User: My target is a helicase C-terminal domain-containing protein from Alphaproteobacteria: MDVKKIVSAYAGKNDKGQNEIDLKGLASDKAFREQAIKAVIKEVQEKDDVCVLIPAFRRDNTHLSKLINELALTLQVKTLVTGDVTNLKRVKSHPKNIMLIKQSFRTGKELQAQIDEIKAMGCTVSVFCLLAHSSAKLQSFGYQNEVKIKALVAVDEIPYI
My starting minibinder is: MLEELLKELEEIADKAKKEDDPDKFLEQQQQLQFVFQLIVQNNDKETIKKHEKDFLDIANKVVKKRPEYDFFKEYVEAVLKSLR

Predicted starting complex, target first:
């Protein structure tokens, strides 16, 4: 199934007439979650010795908890489910390649802090976002922060919206 | 190292067994997952297999509090199956 078609079904307009994605509905969509899981597995399989950081459940973000649990179950021994990247210090193997999973990308303020902290530990970091609001802003962020960053879907690349 | 992580796992499980707030219970499920992931990442497969009963006993005690939230138990079972 085309993931852009799935995401387009959750597109709407905000008060300013701009495209906005119903992230809660999208995260609850089983077909979307299956495509997201397949994409993350593919990214993991293309790398050697990667440790995947999956954000921990947050009380105010219950739609993400279903996706986090499915990703954690699928990526069993290669994952850490934590909201605090300093927890990488507790892993004796000292993983050198870290992949951050993010649900969405808009400005990257929180993400930039996480990247800086992981780099300060001496790790290589890459980022995989399920949704980016702007492909141009995502690419600019990756260049400015010297990080490989990809998105499963960029909203500005969906043709029908 | 394993003994310290097992103690941490049991302490979080004891908190979860007494937790009346479902949001905090879910956070404790994820904390349990994280500590178990540390155990798996920091120990060899034979050591993990030898403690299989300990991990399952902890998971079963936690899920009894809220059977609809069995995320930690499902995760432990999936990891143990993958080691075979």
């Amino acid at each position: 199934m085309d993931v852009k078609k799935i995401v387009s079904a959750y597109a709407g307009k905000n008060d300013k007439g701009q495209n906005e994605i119903d992230l809660k509905g999208l995260a609850s969509d089983k077909a979307f979650r299956e495509q997201a899981i397949k994409a993350v597995i593919k990214e993991v399989q293309e790398k050697d010795d990667v440790c995947v950081l999956i954000p921990a459940f947050r009380r105010d973000n219950t739609h993400l908890s279903k996706l986090i649990n499915e990703l954690a179950l699928t990526l069993q021994v290669k994952t850490l489910v934590t909201g605090d990247v300093t927890n990488l210090k507790r892993v004796k193997s000292h993983p050198k390649n870290i992949m951050l999973i993010k649900q969405s990308f808009r400005t990257g303020k929180e993400l930039q802090a996480q990247i800086d902290e992981i780099k300060a530990m001496g790790c290589t970091v890459s980022v995989f976002c399920l949704l980016a609001h702007s492909s141009a802003k995502l690419q600019s962020f990756g260049y400015q922060n010297e990080v490989k960053i990809k998105a499963l879907v960029a909203v500005d690349e969906i043709p029908y919206i | 190292m394993l003994e310290e992580l097992l103690k941490e796992l049991e302490e979080i499980a004891d908190k979860a067994k007494k937790e009346d707030d479902p949001d905090k219970f879910l956070e404790q499920q994820q904390q349990l997952q994280f500590v178990f992931q540390l155990i798996v990442q920091n120990n060899d497969k034979e050591t993990i297999k030898k403690h299989e009963k300990d991990f399952l006993d902890i998971a079963n005690k936690v899920v009894k509090k809220r059977p609809e939230y069995d995320f930690f138990k499902e995760y432990v079972e999936a990891v143990l199956k993958s080691l075979r």
Where do they meet?

Expert: Binder helices 2 and 4 cover the target's Phe57 loop, its helix around Asn69 and Leu73, and the stretch from Gln76 to Lys92. Helix 1 reaches target Arg90. All structures and binding effects here are computed, and would need experiments to confirm them.

User: Binder Glu8 forms a salt bridge with target Arg90, and binder Phe34 lies against target Leu80, Thr82 and Asn87. What should I expect from p.Glu8Asp with p.Phe34Tyr?

Expert: Much weaker predicted binding, so the start remains the incumbent, the design to beat. No reliable pose emerges. Aspartate may fall short of the arginine, or tyrosine's hydroxyl may fit poorly.

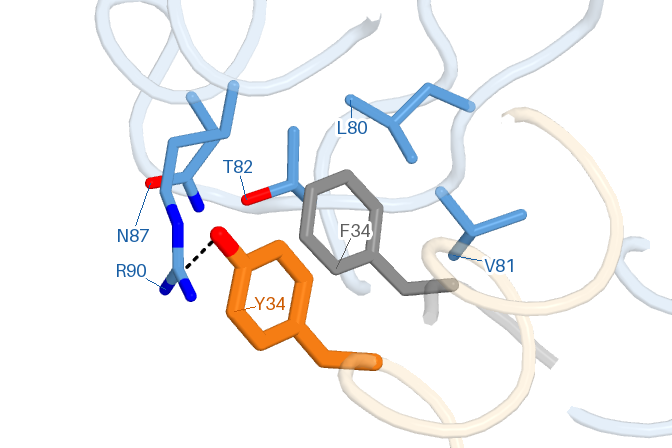
Mutation p.Phe34Tyr near target Leu80, Thr82 and Asn87, with the old side chain gray, the new orange and the target blue. Each close-up shows one of several predicted models, with close polar atoms joined by dashes; the text counts only contacts that most of the models share.

User: Do p.Glu8Lys, at that bridge, and p.Gln33Glu, where glutamine grazes target Asn69, Ala72 and Val81, strengthen binding?

Expert: No, predicted binding falls sharply, and placement becomes uncertain. Losing the bridge is a plausible cause, and lysine could also repel target Arg90.

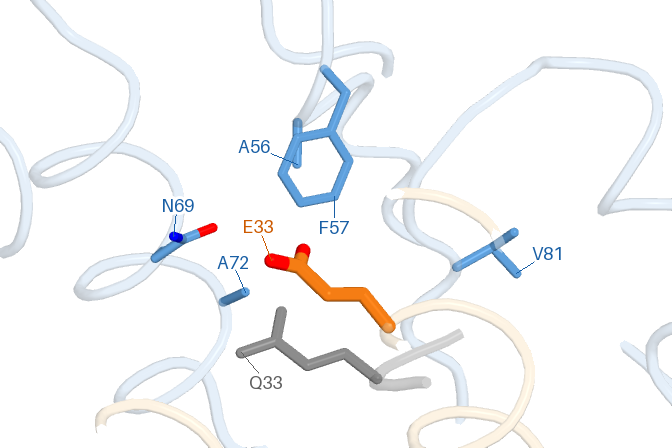
Mutation p.Gln33Glu near target Asn69, Ala72 and Val81.

User: Binder Gln37 hydrogen-bonds to target Thr79 and Val81, and binder Asn42 to the target backbone at Arg90 and Lys92. Keep or toss p.Gln37Ala with p.Asn42Asp?

Expert: Either; modelled binding is similar, so the incumbent stays. Those hydrogen bonds vanish, suggesting they are dispensable, although binder Leu26 gains contact with target Arg59.

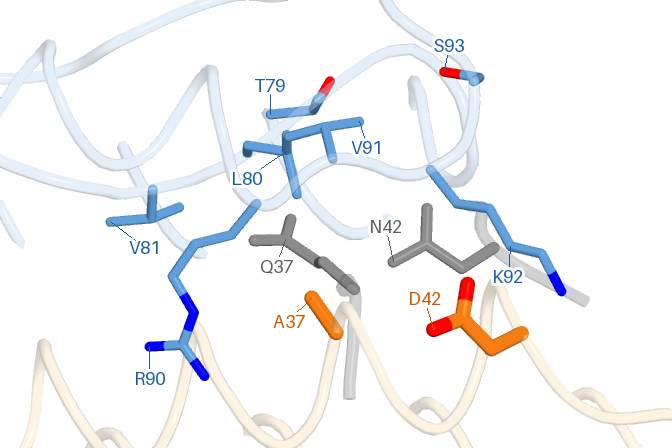
Mutations p.Gln37Ala and p.Asn42Asp near target Leu80 and Lys92.

User: What is expected from p.Glu8Gln, at the bridge, with p.Val79Gln, where valine skims target Gln76 and Val77?

Expert: Greatly diminished predicted binding, with no dependable pose. Glutamine keeps glutamate's length, hinting that charge matters, but the other mutation could contribute.

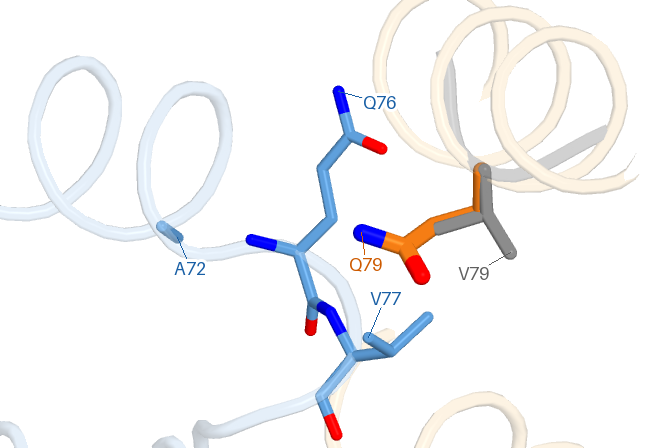
Mutation p.Val79Gln, overlaid on the earlier pose, near target Gln76 and Val77.

User: Binder Gln30 touches target Ala56 and Phe57, hydrogen-bonding to the latter's backbone. Does p.Gln30Gly with p.Glu8Gln strengthen binding?

Expert: No, computed binding is far weaker and the pose unresolved. Besides the lost charge, glycine removes a contacting side chain and may loosen helix 2.

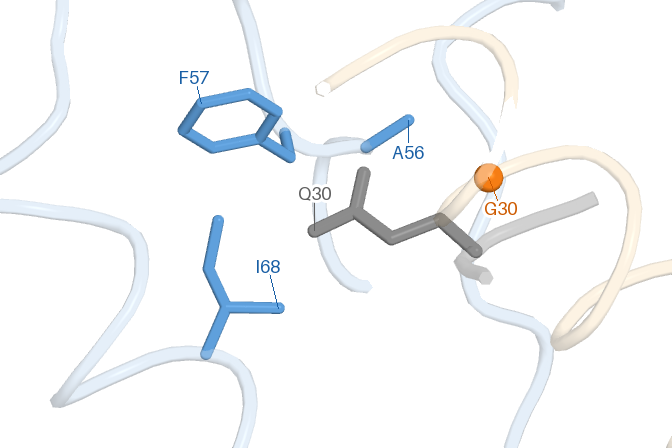
Mutation p.Gln30Gly, overlaid on the earlier pose, near target Ala56 and Phe57.

User: Binder Glu27 rests against target Phe57. Keep or toss p.Glu27Arg, with p.Val79Leu at that lightly engaged valine?

Expert: Toss; predicted binding worsens. Leucine reaches target Leu73, but arginine only brushes target Arg58, and binder Gln30 loses its packing against target Phe57. Positive charge may suit this arginine-bearing loop poorly.

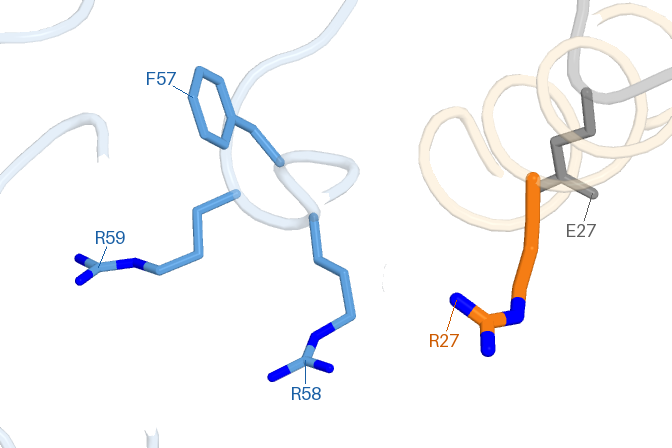
Mutation p.Glu27Arg near target Phe57, Arg58 and Arg59.

User: Binder Met1 touches target Lys92, and binder Asp23 touches target Arg59. What should p.Met1Ser with p.Asp23Phe do?

Expert: They are expected to enhance binding, and this variant becomes the incumbent. Serine makes no lasting contact, while phenylalanine spreads over target Phe57, Arg58, Arg59 and Thr62. Binder Asp21 now bridges to target Arg59, and binder Glu74 meets target Leu73. Broader loop coverage may help, though neither mutation is isolated.

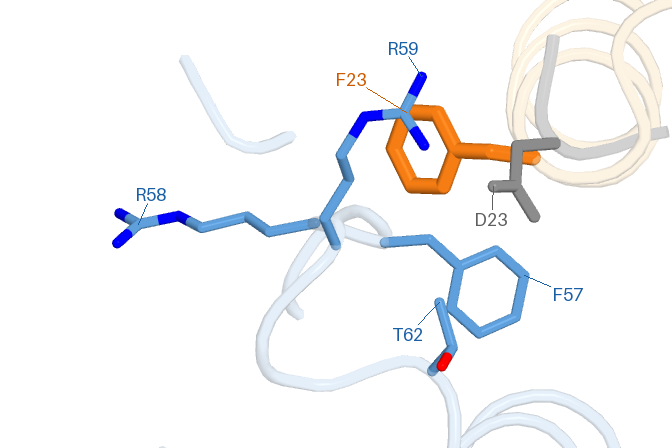
Mutation p.Asp23Phe near target Phe57, Arg58, Arg59 and Thr62.

User: Binder Gln30 now also touches target Val81, and binder Phe71 contacts target Asn69 and Leu73. Do p.Gln30Asn and p.Phe71Asn strengthen binding?

Expert: No, modelled binding drops steeply. Binder Asn30 retains the backbone bond, but the pose shifts, binder Asn71 meets target Phe57, and the bridge to target Arg59 breaks. The lost ring may have braced helix 4.

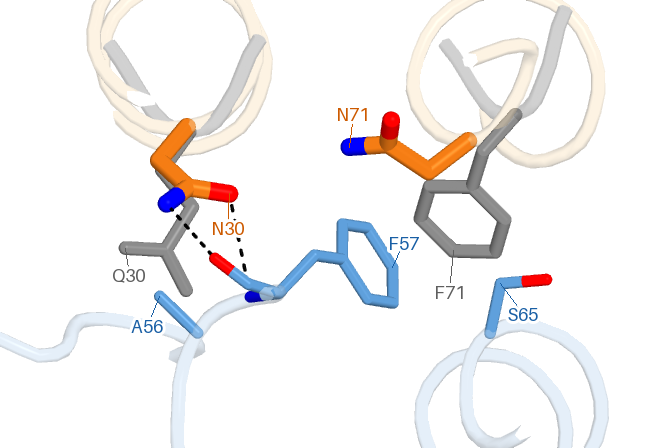
Mutations p.Gln30Asn and p.Phe71Asn near target Phe57 and Ser65, with the old binder overlaid on the new pose.

User: Binder Tyr75 lies against target Ala72, Leu73 and Gln76, hydrogen-bonding to the last one's backbone; binder Ala78 grazes that patch. Keep or toss p.Tyr75Glu with p.Ala78Asn?

Expert: Toss; predicted binding is far worse. Glutamate retains only target Leu73, asparagine stays peripheral, and hydrogen bonds from binder Gln37 and Ser82 disappear. A charge probably replaces a ring poorly on this largely nonpolar patch.

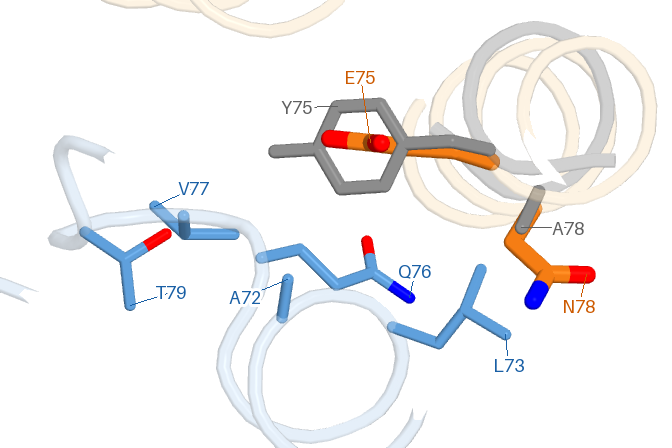
Mutations p.Tyr75Glu and p.Ala78Asn near target Ala72, Leu73 and Gln76.

User: Binder Lys24 has no stable partner, while binder Asn42 engages target Arg90 through Lys92. What is expected from p.Lys24Glu with p.Asn42Glu?

Expert: Essentially no predicted effect, so neither is adopted. The glutamates form salt bridges with target Arg59 and Lys92, respectively, but lost hydrogen bonds may offset them.

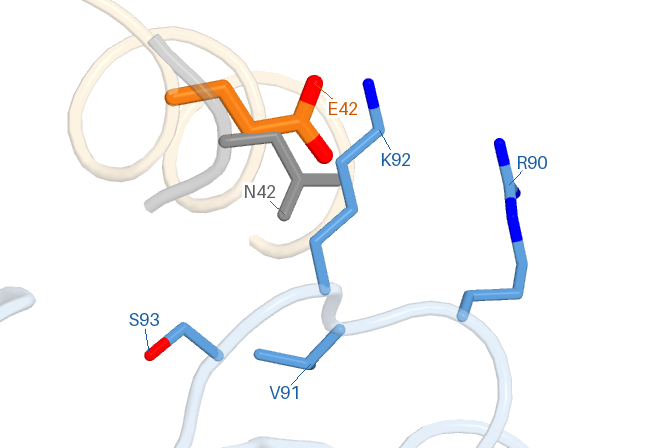
Mutation p.Asn42Glu near target Arg90 and Lys92.

User: Binder Leu26 contacts target Phe57, Thr62 and Ser65. Does p.Leu26His strengthen binding alongside p.Tyr75Trp, at the backbone-bonding tyrosine?

Expert: No, computed binding weakens. Histidine loses target Thr62, and tryptophan keeps the packing without the bond to target Gln76. Either loss could matter.

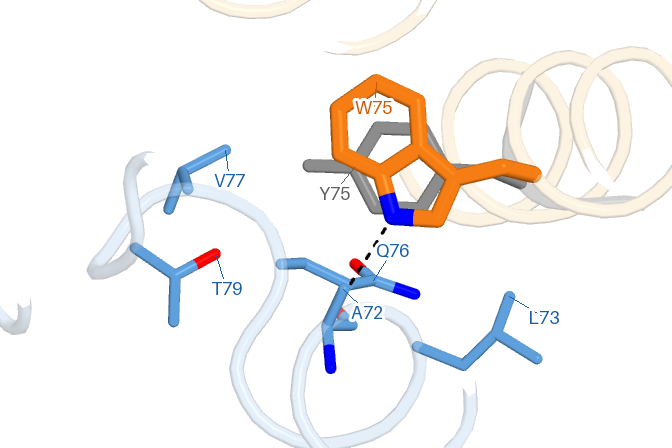
Mutation p.Tyr75Trp near target Ala72, Leu73 and Gln76.

User: Binder Phe23 and Leu26 share target Phe57 and Thr62. Keep or toss p.Phe23Tyr with p.Leu26Tyr?

Expert: Toss; modelled binding worsens. Binder Tyr23 loses target Phe57 and Arg58, and binder Tyr26 loses target Thr62. The larger, more polar pair may fit less snugly.

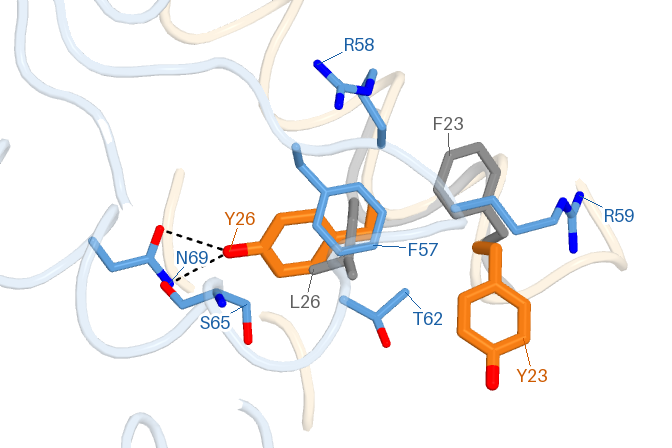
Mutations p.Phe23Tyr and p.Leu26Tyr near target Phe57, Arg59 and Thr62.

User: Binder Gln30 and Tyr75 both hydrogen-bond to the target backbone. What should p.Gln30Val with p.Tyr75Thr do?

Expert: They are expected to diminish binding. Valine adds contact with target Thr82, but both backbone bonds go, and threonine seems too small to cover target Leu73.

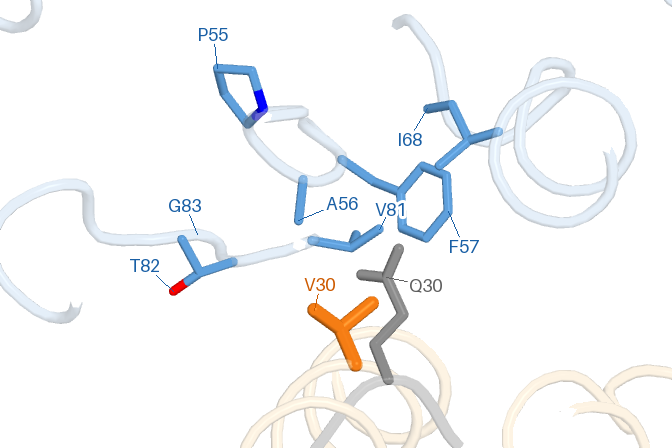
Mutation p.Gln30Val near target Phe57, Val81 and Thr82.

User: Binder Gln29 brushes target Asn69, and binder Ser82 hydrogen-bonds to target Gln76. Do p.Gln29Arg and p.Ser82Ala strengthen binding?

Expert: No, predicted binding declines. Arginine hardly engages, and alanine cannot make serine's bond. Binder Glu74 and Tyr75 also lose contacts, suggesting helix 4 sits less securely.

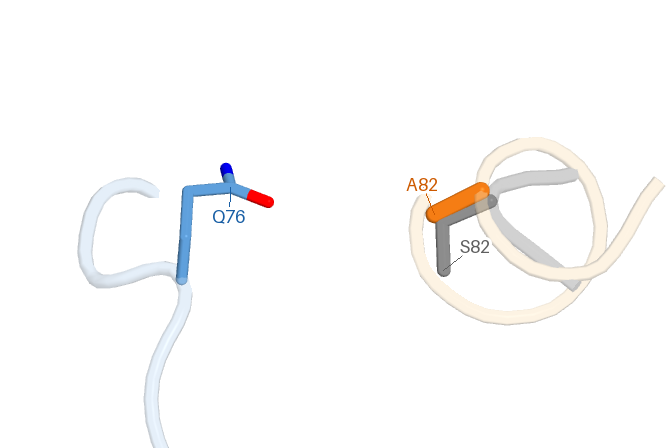
Mutation p.Ser82Ala near target Gln76.

User: Binder Phe23 covers the target's Phe57 loop, and binder Gln37 bonds to target Thr79 and Val81. Keep or toss p.Phe23Asp with p.Gln37Ala?

Expert: Either; computed binding is about unchanged, and the incumbent stays. Aspartate touches only target Arg59, while glutamine's bonds and binder Asp21's bridge vanish. The contacts don't explain this tolerance, which cautions against crediting phenylalanine alone for the earlier gain.

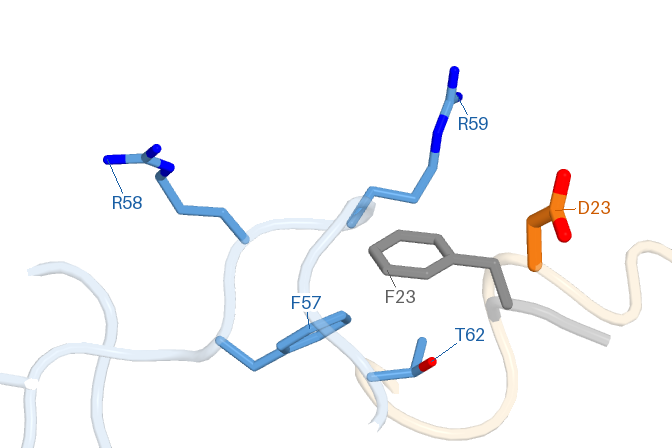
Mutation p.Phe23Asp near target Phe57 and Arg59.

User: Binder Gln41 bonds to the target backbone at Val77 and Thr79 and touches target Val91; binder Asn43 has no regular partner. What is expected from p.Gln41Arg with p.Asn43Thr?

Expert: Enhanced predicted binding, making this variant the incumbent. Arginine keeps target Val91 and bonds to target Ser93's backbone, while threonine remains unengaged. Binder Gln30 and Gln33 gain bonds to target Pro55 and Asn69, respectively, though some other contacts lapse. Arginine's reach may reseat helix 2, but threonine could act indirectly.

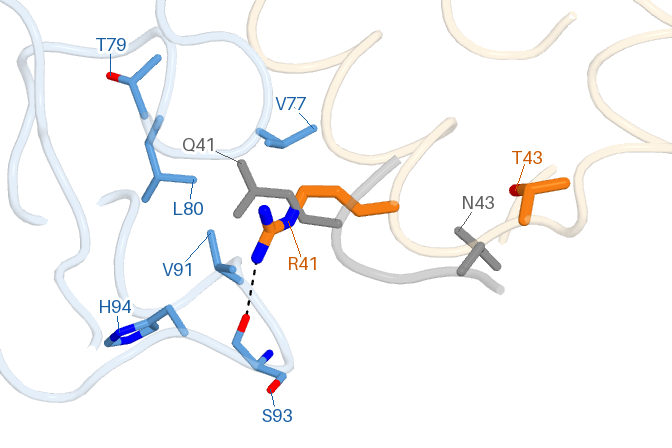
Mutations p.Gln41Arg and p.Asn43Thr near target Val91 and Ser93.

User: Binder Glu3 lacks a persistent contact, and binder Asn42 now only grazes target Lys92. Keep or toss p.Glu3Gln with p.Asn42Glu?

Expert: Either; predicted binding is similar, so neither is carried forward. The new glutamate touches target Val91 and bonds to target Lys92's backbone, but binder Gln33 and Phe34 lose contacts, perhaps cancelling the benefit.

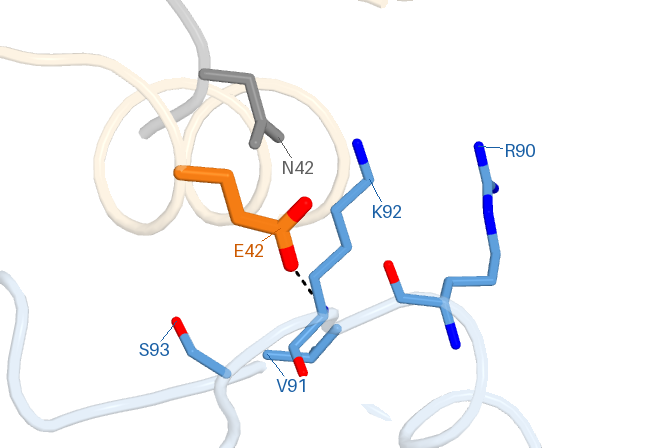
Mutation p.Asn42Glu near target Val91 and Lys92.

User: Which design is best overall?

Expert: The incumbent carrying p.Met1Ser, p.Asp23Phe, p.Gln41Arg and p.Asn43Thr has a confidently modelled interface and far better predicted binding than the start: SLEELLKELEEIADKAKKEDDPFKFLEQQQQLQFVFQLIVRNTDKETIKKHEKDFLDIANKVVKKRPEYDFFKEYVEAVLKSLR

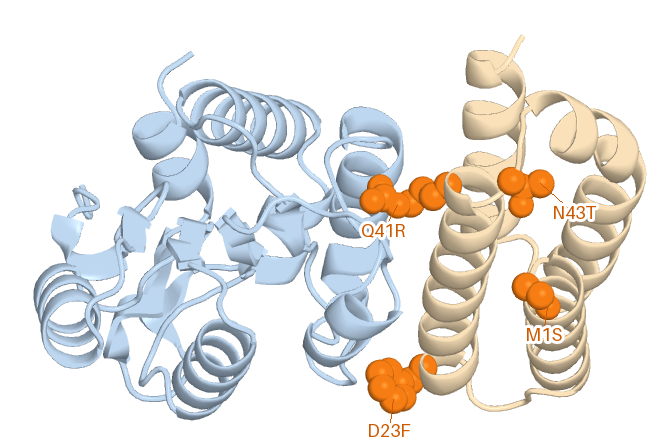
The final complex, with the target pale blue, the binder pale orange and the mutated side chains as orange spheres.

User: What does this target want from a binder?

Expert: The predictions favor binder Glu8 opposite target Arg90, hydrophobic packing from binder Leu26, Phe34, Leu38, Phe71 and Tyr75, and backbone hydrogen bonding from binder Gln30. They also favor binder Arg41, reaching target Ser93, together with binder Thr43. Binder Phe23 fits the target's Phe57 loop but may be dispensable, and binder positions 37 and 42 tolerate the substitutions tried.

Because the mutations come in pairs, individual roles remain inferences. Still, the predictions argue against replacing binder Glu8, shortening binder Gln30, putting polar rings at binder position 26, or trading helix 4's contacting rings for small or charged side chains.